How does a small helical protein grip a surface that is partly greasy and partly charged? This site on a viral nucleoside 2-deoxyribosyltransferase sets a helix bearing exposed valines beside a loop rich in arginine and aspartate. A binder has to cover the hydrophobic groups without stranding the polar ones.

Target sequence: MRPTIYLAGAIRKSADPVSWRVDIQQSSNEFEFHNPIRRDVDAESPAEAVVEGDLELIDDSNGLLVGWHDDVPSVGTPMEVLHASRLDIPVVVWRRDDGDSTLSPWLRYYTDVVREQRDAALWQLHGLVSGGGGGR

Starting binder, 68 residues: MPPASFDRSELSPEQLAEIERLAKLILGRIDPDAPADVVDSYARLYAGPGDYRDRALILELVEEMRAQ

This is the structural model for those sequences.
């Protein structure tokens, strides 16, 4: 049974929250994925449907991949990282931008590994979810 | 991939309603001037793997709706 990875990252403020997620889903044979860009919620959906649904997907995941871009704000992403970390679900941040800024101490504290290359991030996640998870 | 042309009259009313619902969902998620490859990525996501008819119909409908 393949491990399941939740694909975290900015949605509402991103001009393209979908392409990087779909690319990963269509190119990977090692994982199943939970994609939070769900077809059963829209702009009029109550916060409970959005937030509780996303948290349920994380609860059912073996790992979290965060597609992080410094220039795209997201309030939900750090909350999802904290949620996963509290459940001892491994978290890998893939820095998608070419920025040189240091990640927030809050994000770094709750993140197991940061990588700048997508395939390196996925490889690291595979090791973490196969090797018995990441503690803090 | 260029849009394929499919005859919408061959779908049931339920199939057409779902295609229309998904196109409207995409419109609510994108900027009005989003590049066509972004729209296509949403269509790929919602149609699912290998469903080129639904992908093409969703894309056509989004492009028609945002052109208005």
């Amino acid at each position: 049974m393949r491990p399941t990875i939740y694909l975290a990252g900015a949605i509402r403020k991103s001009a393209d929250p979908v392409s990087w997620r779909v690319d990963i889903q269509q190119s990977s044979n090692e994982f199943e994925f939970h994609n939070p860009i769900r077809r059963d919620v829209d702009a009029e959906s109550p916060a409970e449907a959005v937030v509780e649904g996303d948290l349920e997907l994380i609860d059912d995941s073996n790992g979290l991949l965060v597609g992080w871009h410094d220039d795209v704000p997201s309030v939900g992403t750090p909350m999802e990282v904290l949620h996963a970390s509290r459940l001892d679900i491994p978290v890998v941040v893939w820095r998608r931008d070419d920025g040189d800024s240091t990640l927030s101490p809050w994000l770094r504290y709750y993140t197991d590994v940061v990588r700048e290359q997508r395939d390196a991030a996925l490889w690291q996640l595979h090791g973490l979810v196969s090797g018995g998870g990441g503690g803090r | 991939m260029p849009p394929a042309s499919f005859d919408r009259s061959e779908l049931s009313p339920e199939q057409l309603a779902e295609i229309e619902r998904l196109a409207k969902l995409i419109l609510g998620r994108i900027d009005p001037d989003a590049p066509a490859d972004v729209v296509d990525s949403y269509a790929r996501l919602y149609a699912g793997p290998g469903d080129y008819r639904d992908r093409a119909l969703i894309l056509e409908l989004v492009e028609e709706m945002r052109a208005q």

Every structure here is modelled, and every verdict on binding is computed from that model rather than measured. All substitutions are in the binder, and target residues are marked as such.

## Candidate 1: A4S

What does a hydroxyl near the N-terminus do?

Prediction: A4S is expected to help. Neither alanine nor serine at this loop position holds a contact with the target, so the contacts don't explain the gain. This becomes the best design so far.

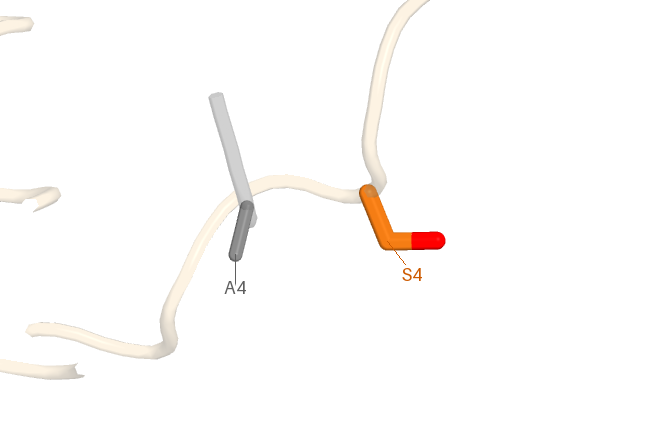
A4S, with no target residue in range; close-ups show the old side chain gray, the new one orange and any target residues blue. Dashes in these pictures mark polar contacts in a single prediction; the text follows the consensus of the predictions, so the two can differ.

## Candidate 2: V38A and L45A

What if two hydrophobic side chains on helix 2 shrink?

Prediction: Computed binding drops sharply. V38 rests against target D16, and L45 against target V18, V22, N35 and I37. With both trimmed, the binder cannot be placed reliably. Lost packing is a likely cause, though the two effects can't be separated.

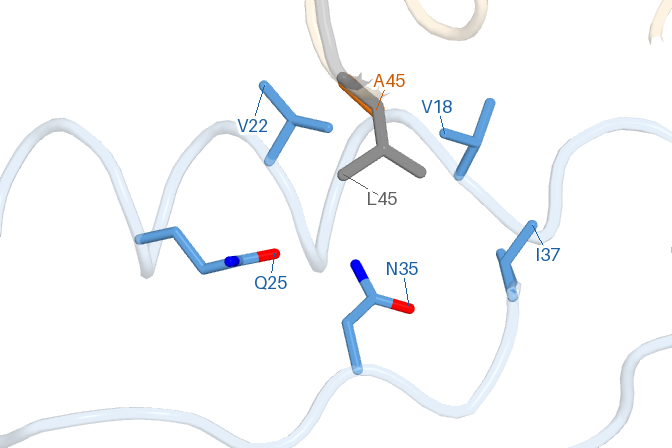
L45A, overlaid on the earlier pose, with target V18, V22, Q25, N35 and I37.

## Candidate 3: E10D

Does the length of an acidic loop residue matter?

Prediction: The predicted effect is negative. Aspartate keeps the charge with one carbon fewer, and neither residue steadily touches the target, leaving the cause unclear.

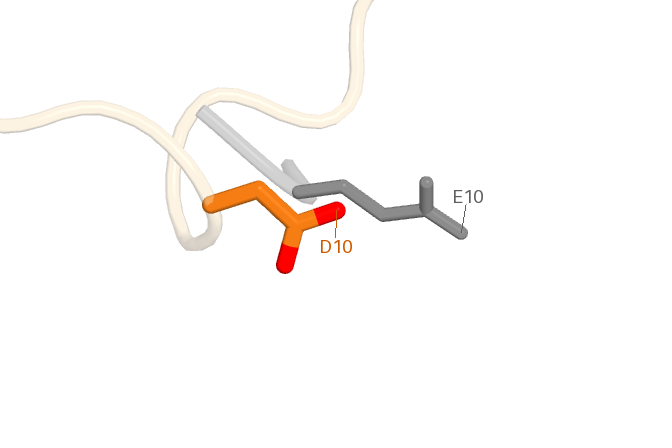
E10D, with no target residue nearby.

## Candidate 4: E63L

How does leucine compare with glutamate on helix 3?

Prediction: E63L is expected to hurt. Both residues lie off the interface. Elsewhere, binder S41 loses its hydrogen bond to target S19, and binder Y42 trades target I37 for P17, suggesting an indirect effect.

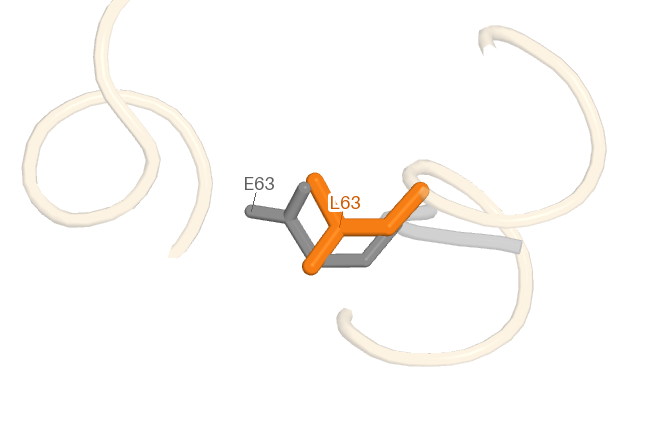
E63L, with no target residue close enough to draw.

## Candidate 5: V39I

What comes of one extra carbon on helix 2?

Prediction: Computed binding goes down. Neither side chain engages the target. Binder Y42 picks up a contact with target P17, which hardly accounts for a decline.

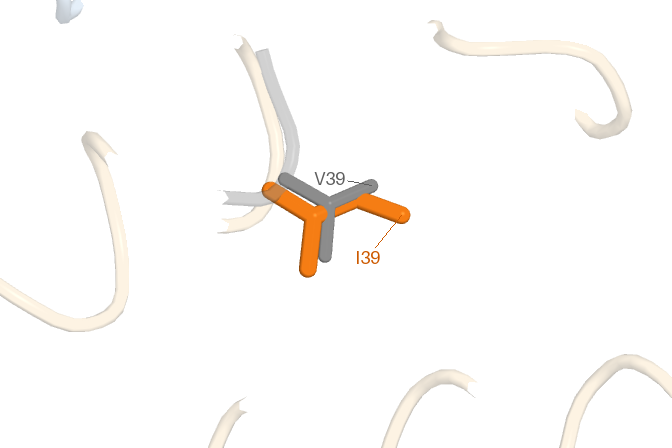
V39I, with no target residue in view.

## Candidate 6: R29Y

Can tyrosine stand in for arginine on helix 1?

Prediction: R29Y is predicted to impair binding. R29 lies against target I37 and hydrogen-bonds to the backbone of target R38 and V41. Tyrosine keeps only the V41 bond and leans on target D42 and A43, while binder Y42 also leaves target I37. One hydroxyl probably cannot replace arginine's several donors.

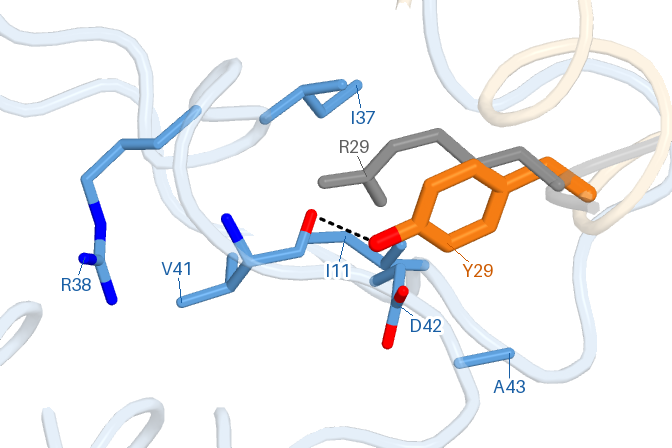
R29Y among target I11, I37, R38, V41, D42 and A43.

## Candidate 7: L22W

What happens when a helix 1 leucine becomes a large aromatic?

Prediction: L22W is expected to hurt badly. Both side chains press against target R39, and binder R21 no longer sits near that residue's charge. The bulky ring may disturb the arrangement around R39, though the contacts alone don't explain so large a loss.

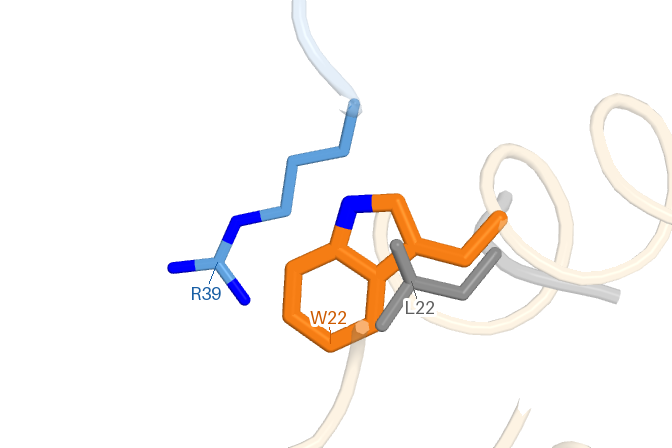
L22W beside target R39.

## Candidate 8: E18P

How does proline fare in helix 1?

Prediction: The predicted effect is strongly negative. E18 forms a salt bridge with target R39, whereas proline makes no lasting contact. Binder Y42 also loses target I37. Besides removing the charge, proline lacks a backbone NH and may distort the helix.

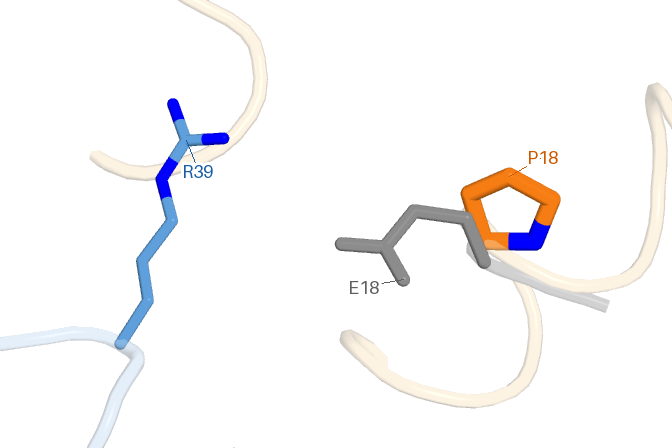
E18P near target R39.

## Candidate 9: E18M and R21L

What if two charges on helix 1 turn hydrophobic?

Prediction: Computed binding falls steeply. E18 pairs with the charge of target R39, and binder R21 hydrogen-bonds to its backbone. Methionine and leucine side chains can do neither, which may be why no dependable complex emerges. Each substitution's share is unknown.

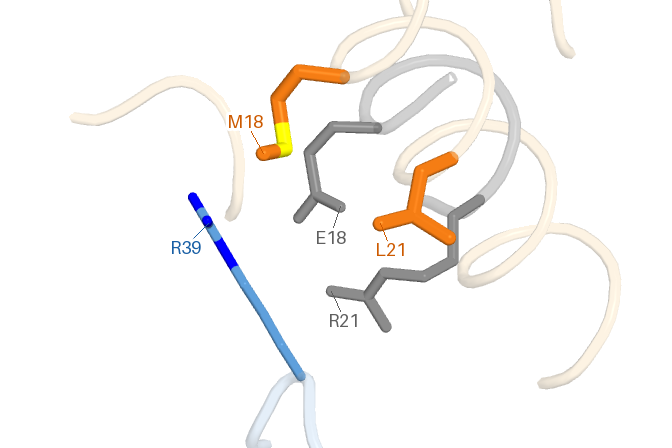
E18M and R21L with target R39.

## Candidate 10: R29N and L45Y

How do a shorter polar residue and a larger ring work together?

Prediction: The pair is predicted to impair binding severely. R29 and L45 both touch target I37, and without them the binder's position is uncertain. Asparagine may fall short of the target loop, tyrosine may crowd the hydrophobic patch, or both.

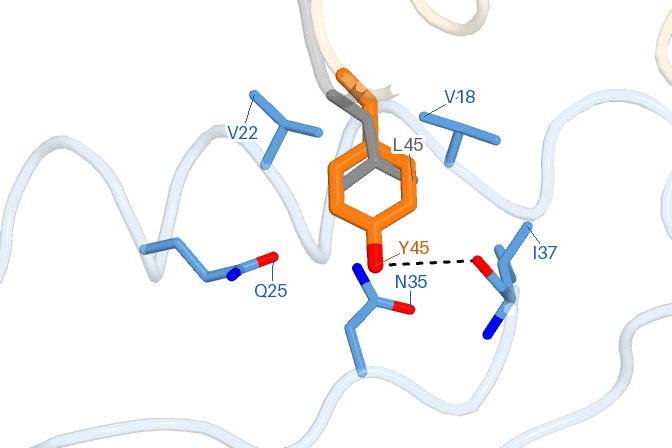
L45Y with target V18, V22, Q25, N35 and I37.

## Candidate 11: R21D

What does reversing a charge on helix 1 do?

Prediction: R21D is expected to hurt greatly. Binder R21 sits near the like charge of target R39, so an acid looks attractive. Yet aspartate makes no stable contact, and the hydrogen bond to the R39 backbone disappears. Binder R29, S41 and L45 each lose a contact too. Reach and hydrogen bonding seem to outweigh charge here.

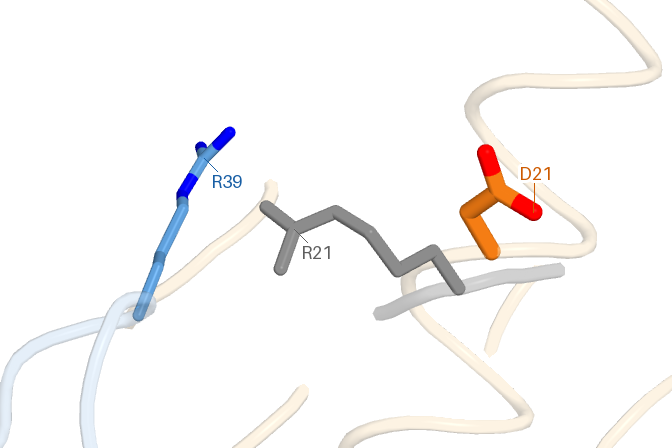
R21D near target R39.

## Candidate 12: L22A

Is a methyl group enough at position 22?

Prediction: Computed binding goes far down. Leucine lies against target R39, which alanine only grazes, and binder L25, Y42 and L45 lose target D42, I37 and N35, respectively. Together with L22W, this suggests a space suited to a medium-sized side chain.

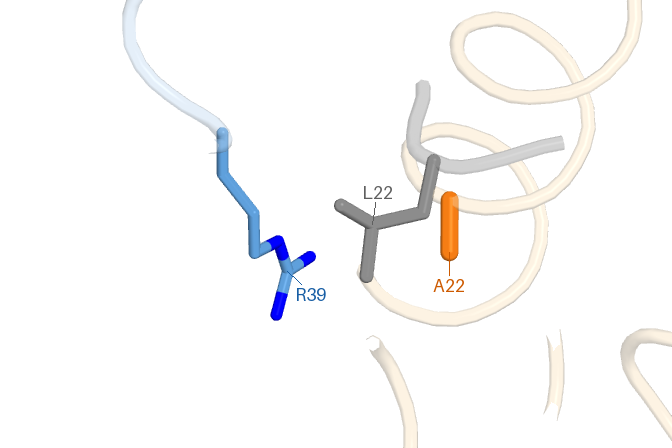
L22A beside target R39.

## Candidate 13: D37L

What if an aspartate on helix 2 becomes leucine?

Prediction: D37L is predicted to improve binding. Both residues merely brush target S19, so no new contact explains it. Leucine's greater preference for helices might contribute. D37L joins A4S in the best design so far.

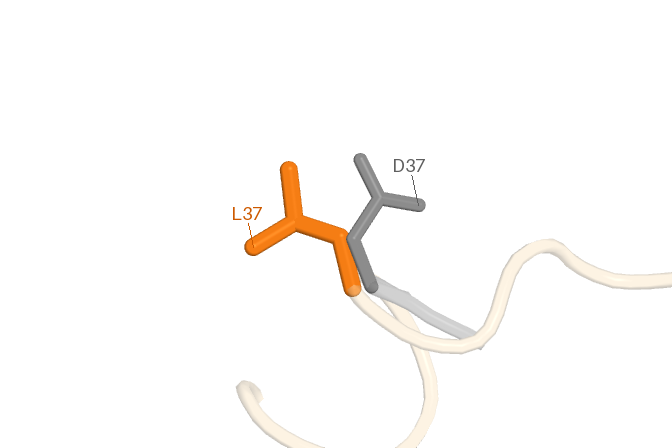
D37L, with no target residue close enough to draw.

## Candidate 14: S41I

Does isoleucine suit a serine's place on helix 2?

Prediction: The predicted effect is large and negative. S41 tucks against target V18 and S19, hydrogen-bonding to the latter. Isoleucine leaves no trustworthy placement, perhaps because its branched bulk, with no hydroxyl, fits this close approach poorly.

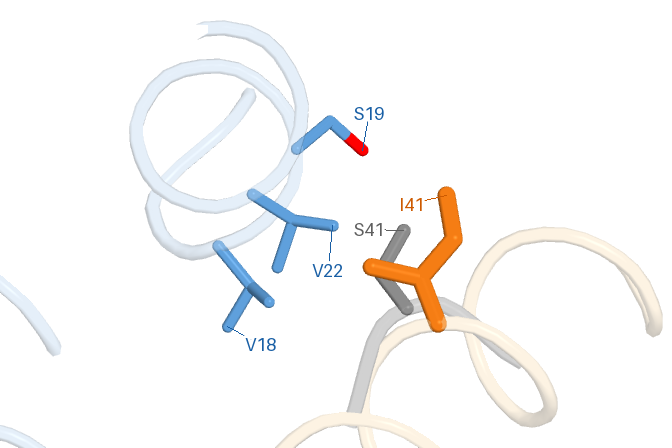
S41I facing target V18, S19 and V22.

## Candidate 15: R21Y and R29W

Can aromatics take over from two arginines?

Prediction: Computed binding declines heavily. Y21 keeps the backbone hydrogen bond to target R39. W29, however, gives up target I37 and the bonds to target R38 and V41, settling against target I11, D42 and A43. Binder E18's salt bridge also goes, as does some helix 2 packing. The lost polar links plausibly matter, but neither substitution is tested alone.

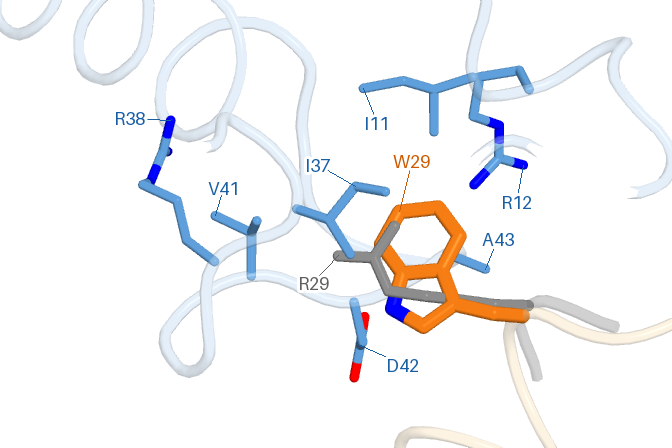
R29W among target I11, R12, I37, R38, V41, D42 and A43.

## Candidate 16: L45F

How does phenylalanine compare with leucine at position 45?

Prediction: L45F is expected to hurt substantially. Leucine nestles among target V18, V22, N35 and I37, while phenylalanine yields no reliable arrangement. Both are hydrophobic, so size and shape are the likely issue.

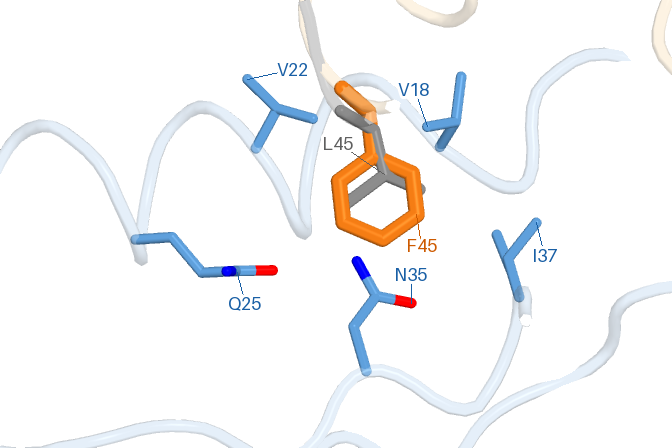
L45F with target V18, V22, Q25, N35 and I37.

## Candidate 17: L45S

What about a small polar residue there?

Prediction: L45S is predicted to impair binding strongly. Serine only skims target V18, V22 and N35 and misses I37, and binder S41 slips off target V18. It probably leaves the hydrophobic patch underfilled.

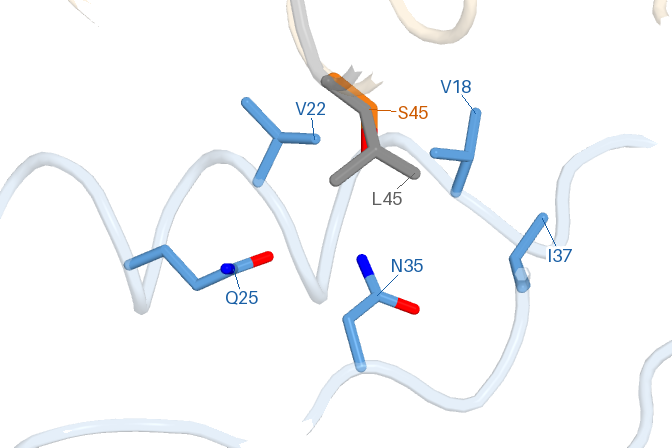
L45S with target V18, V22, Q25, N35 and I37.

## Candidate 18: L37E and R44W

What follows from placing glutamate and tryptophan on helix 2?

Prediction: Computed binding goes up. R44 touches target V22, forms a salt bridge with target D23 and hydrogen-bonds to target Q26. W44 exchanges those polar links for packing across target V22, Q25 and Q26, while E37 loses leucine's faint touch on target S19. Binder S41 shifts from target S19 to V22, losing its hydrogen bond, and L45 leaves target V18.

A broad ring covering the target helix is a plausible explanation, but neither substitution can be credited alone. Both are carried into the best design so far.

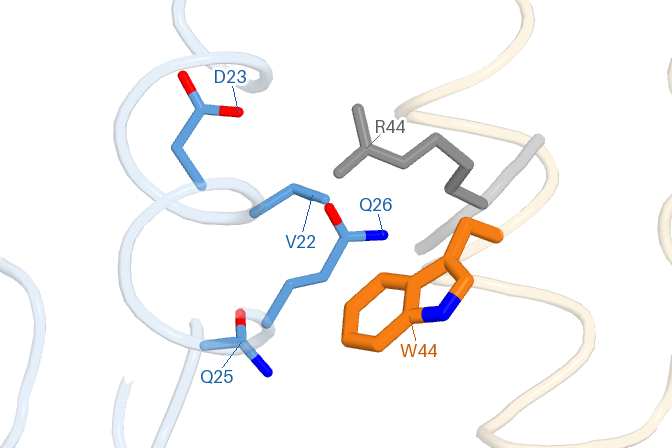
R44W against target V22, D23, Q25 and Q26.

## Candidate 19: L45R

How does a positive charge fare at position 45?

Prediction: The predicted effect is sharply negative. Leucine now rests on target N35 and I37, and with arginine the binder has no well-defined placement. Fitting a long, charged side chain against this largely hydrophobic patch is probably costly.

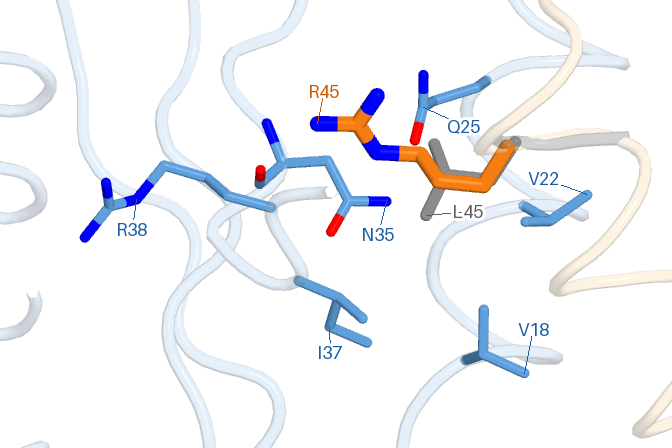
L45R, overlaid on the earlier pose, with target V18, V22, Q25, N35, I37 and R38.

## What this target wants

The best design overall is candidate 18, which carries A4S, D37E and R44W relative to the start. Its predicted binding is far better than the starting binder's, and its interface is modelled with confidence.

Final sequence: MPPSSFDRSELSPEQLAEIERLAKLILGRIDPDAPAEVVDSYAWLYAGPGDYRDRALILELVEEMRAQ

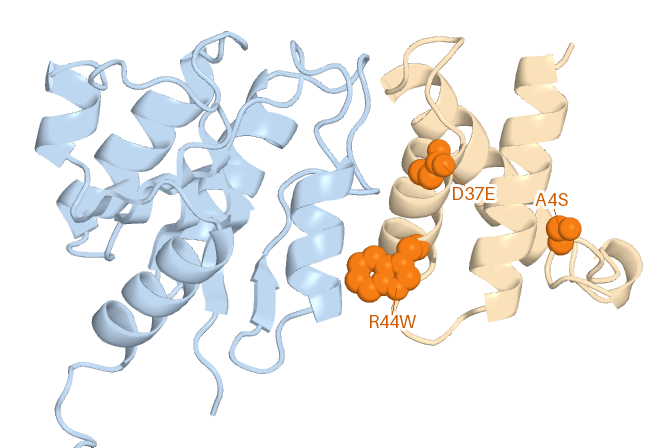
The final complex, with the target pale blue, the binder pale orange and side chains that differ from the start as orange spheres.

Around target R39, the predictions favor an acid at binder position 18, a long hydrogen-bond donor at 21 and a medium-sized hydrophobic residue at 22. Binder L25 and Y46 also contact R39 but are never varied. At position 29 they favor arginine, which reaches two backbone sites on the target loop.

On binder helix 2, they favor a small serine at 41 and leucine at 45, alongside the packing of V38 and Y42. Tryptophan at 44, spread across the target helix, is favored in combination with glutamate at 37.

The changes to avoid, by these predictions, are stripping the polar partners from target R39, putting aromatics at binder position 29 or isoleucine at 41, and making either L22 or L45 much larger or smaller. Even substitutions away from the interface can shift computed binding, so they deserve checking too.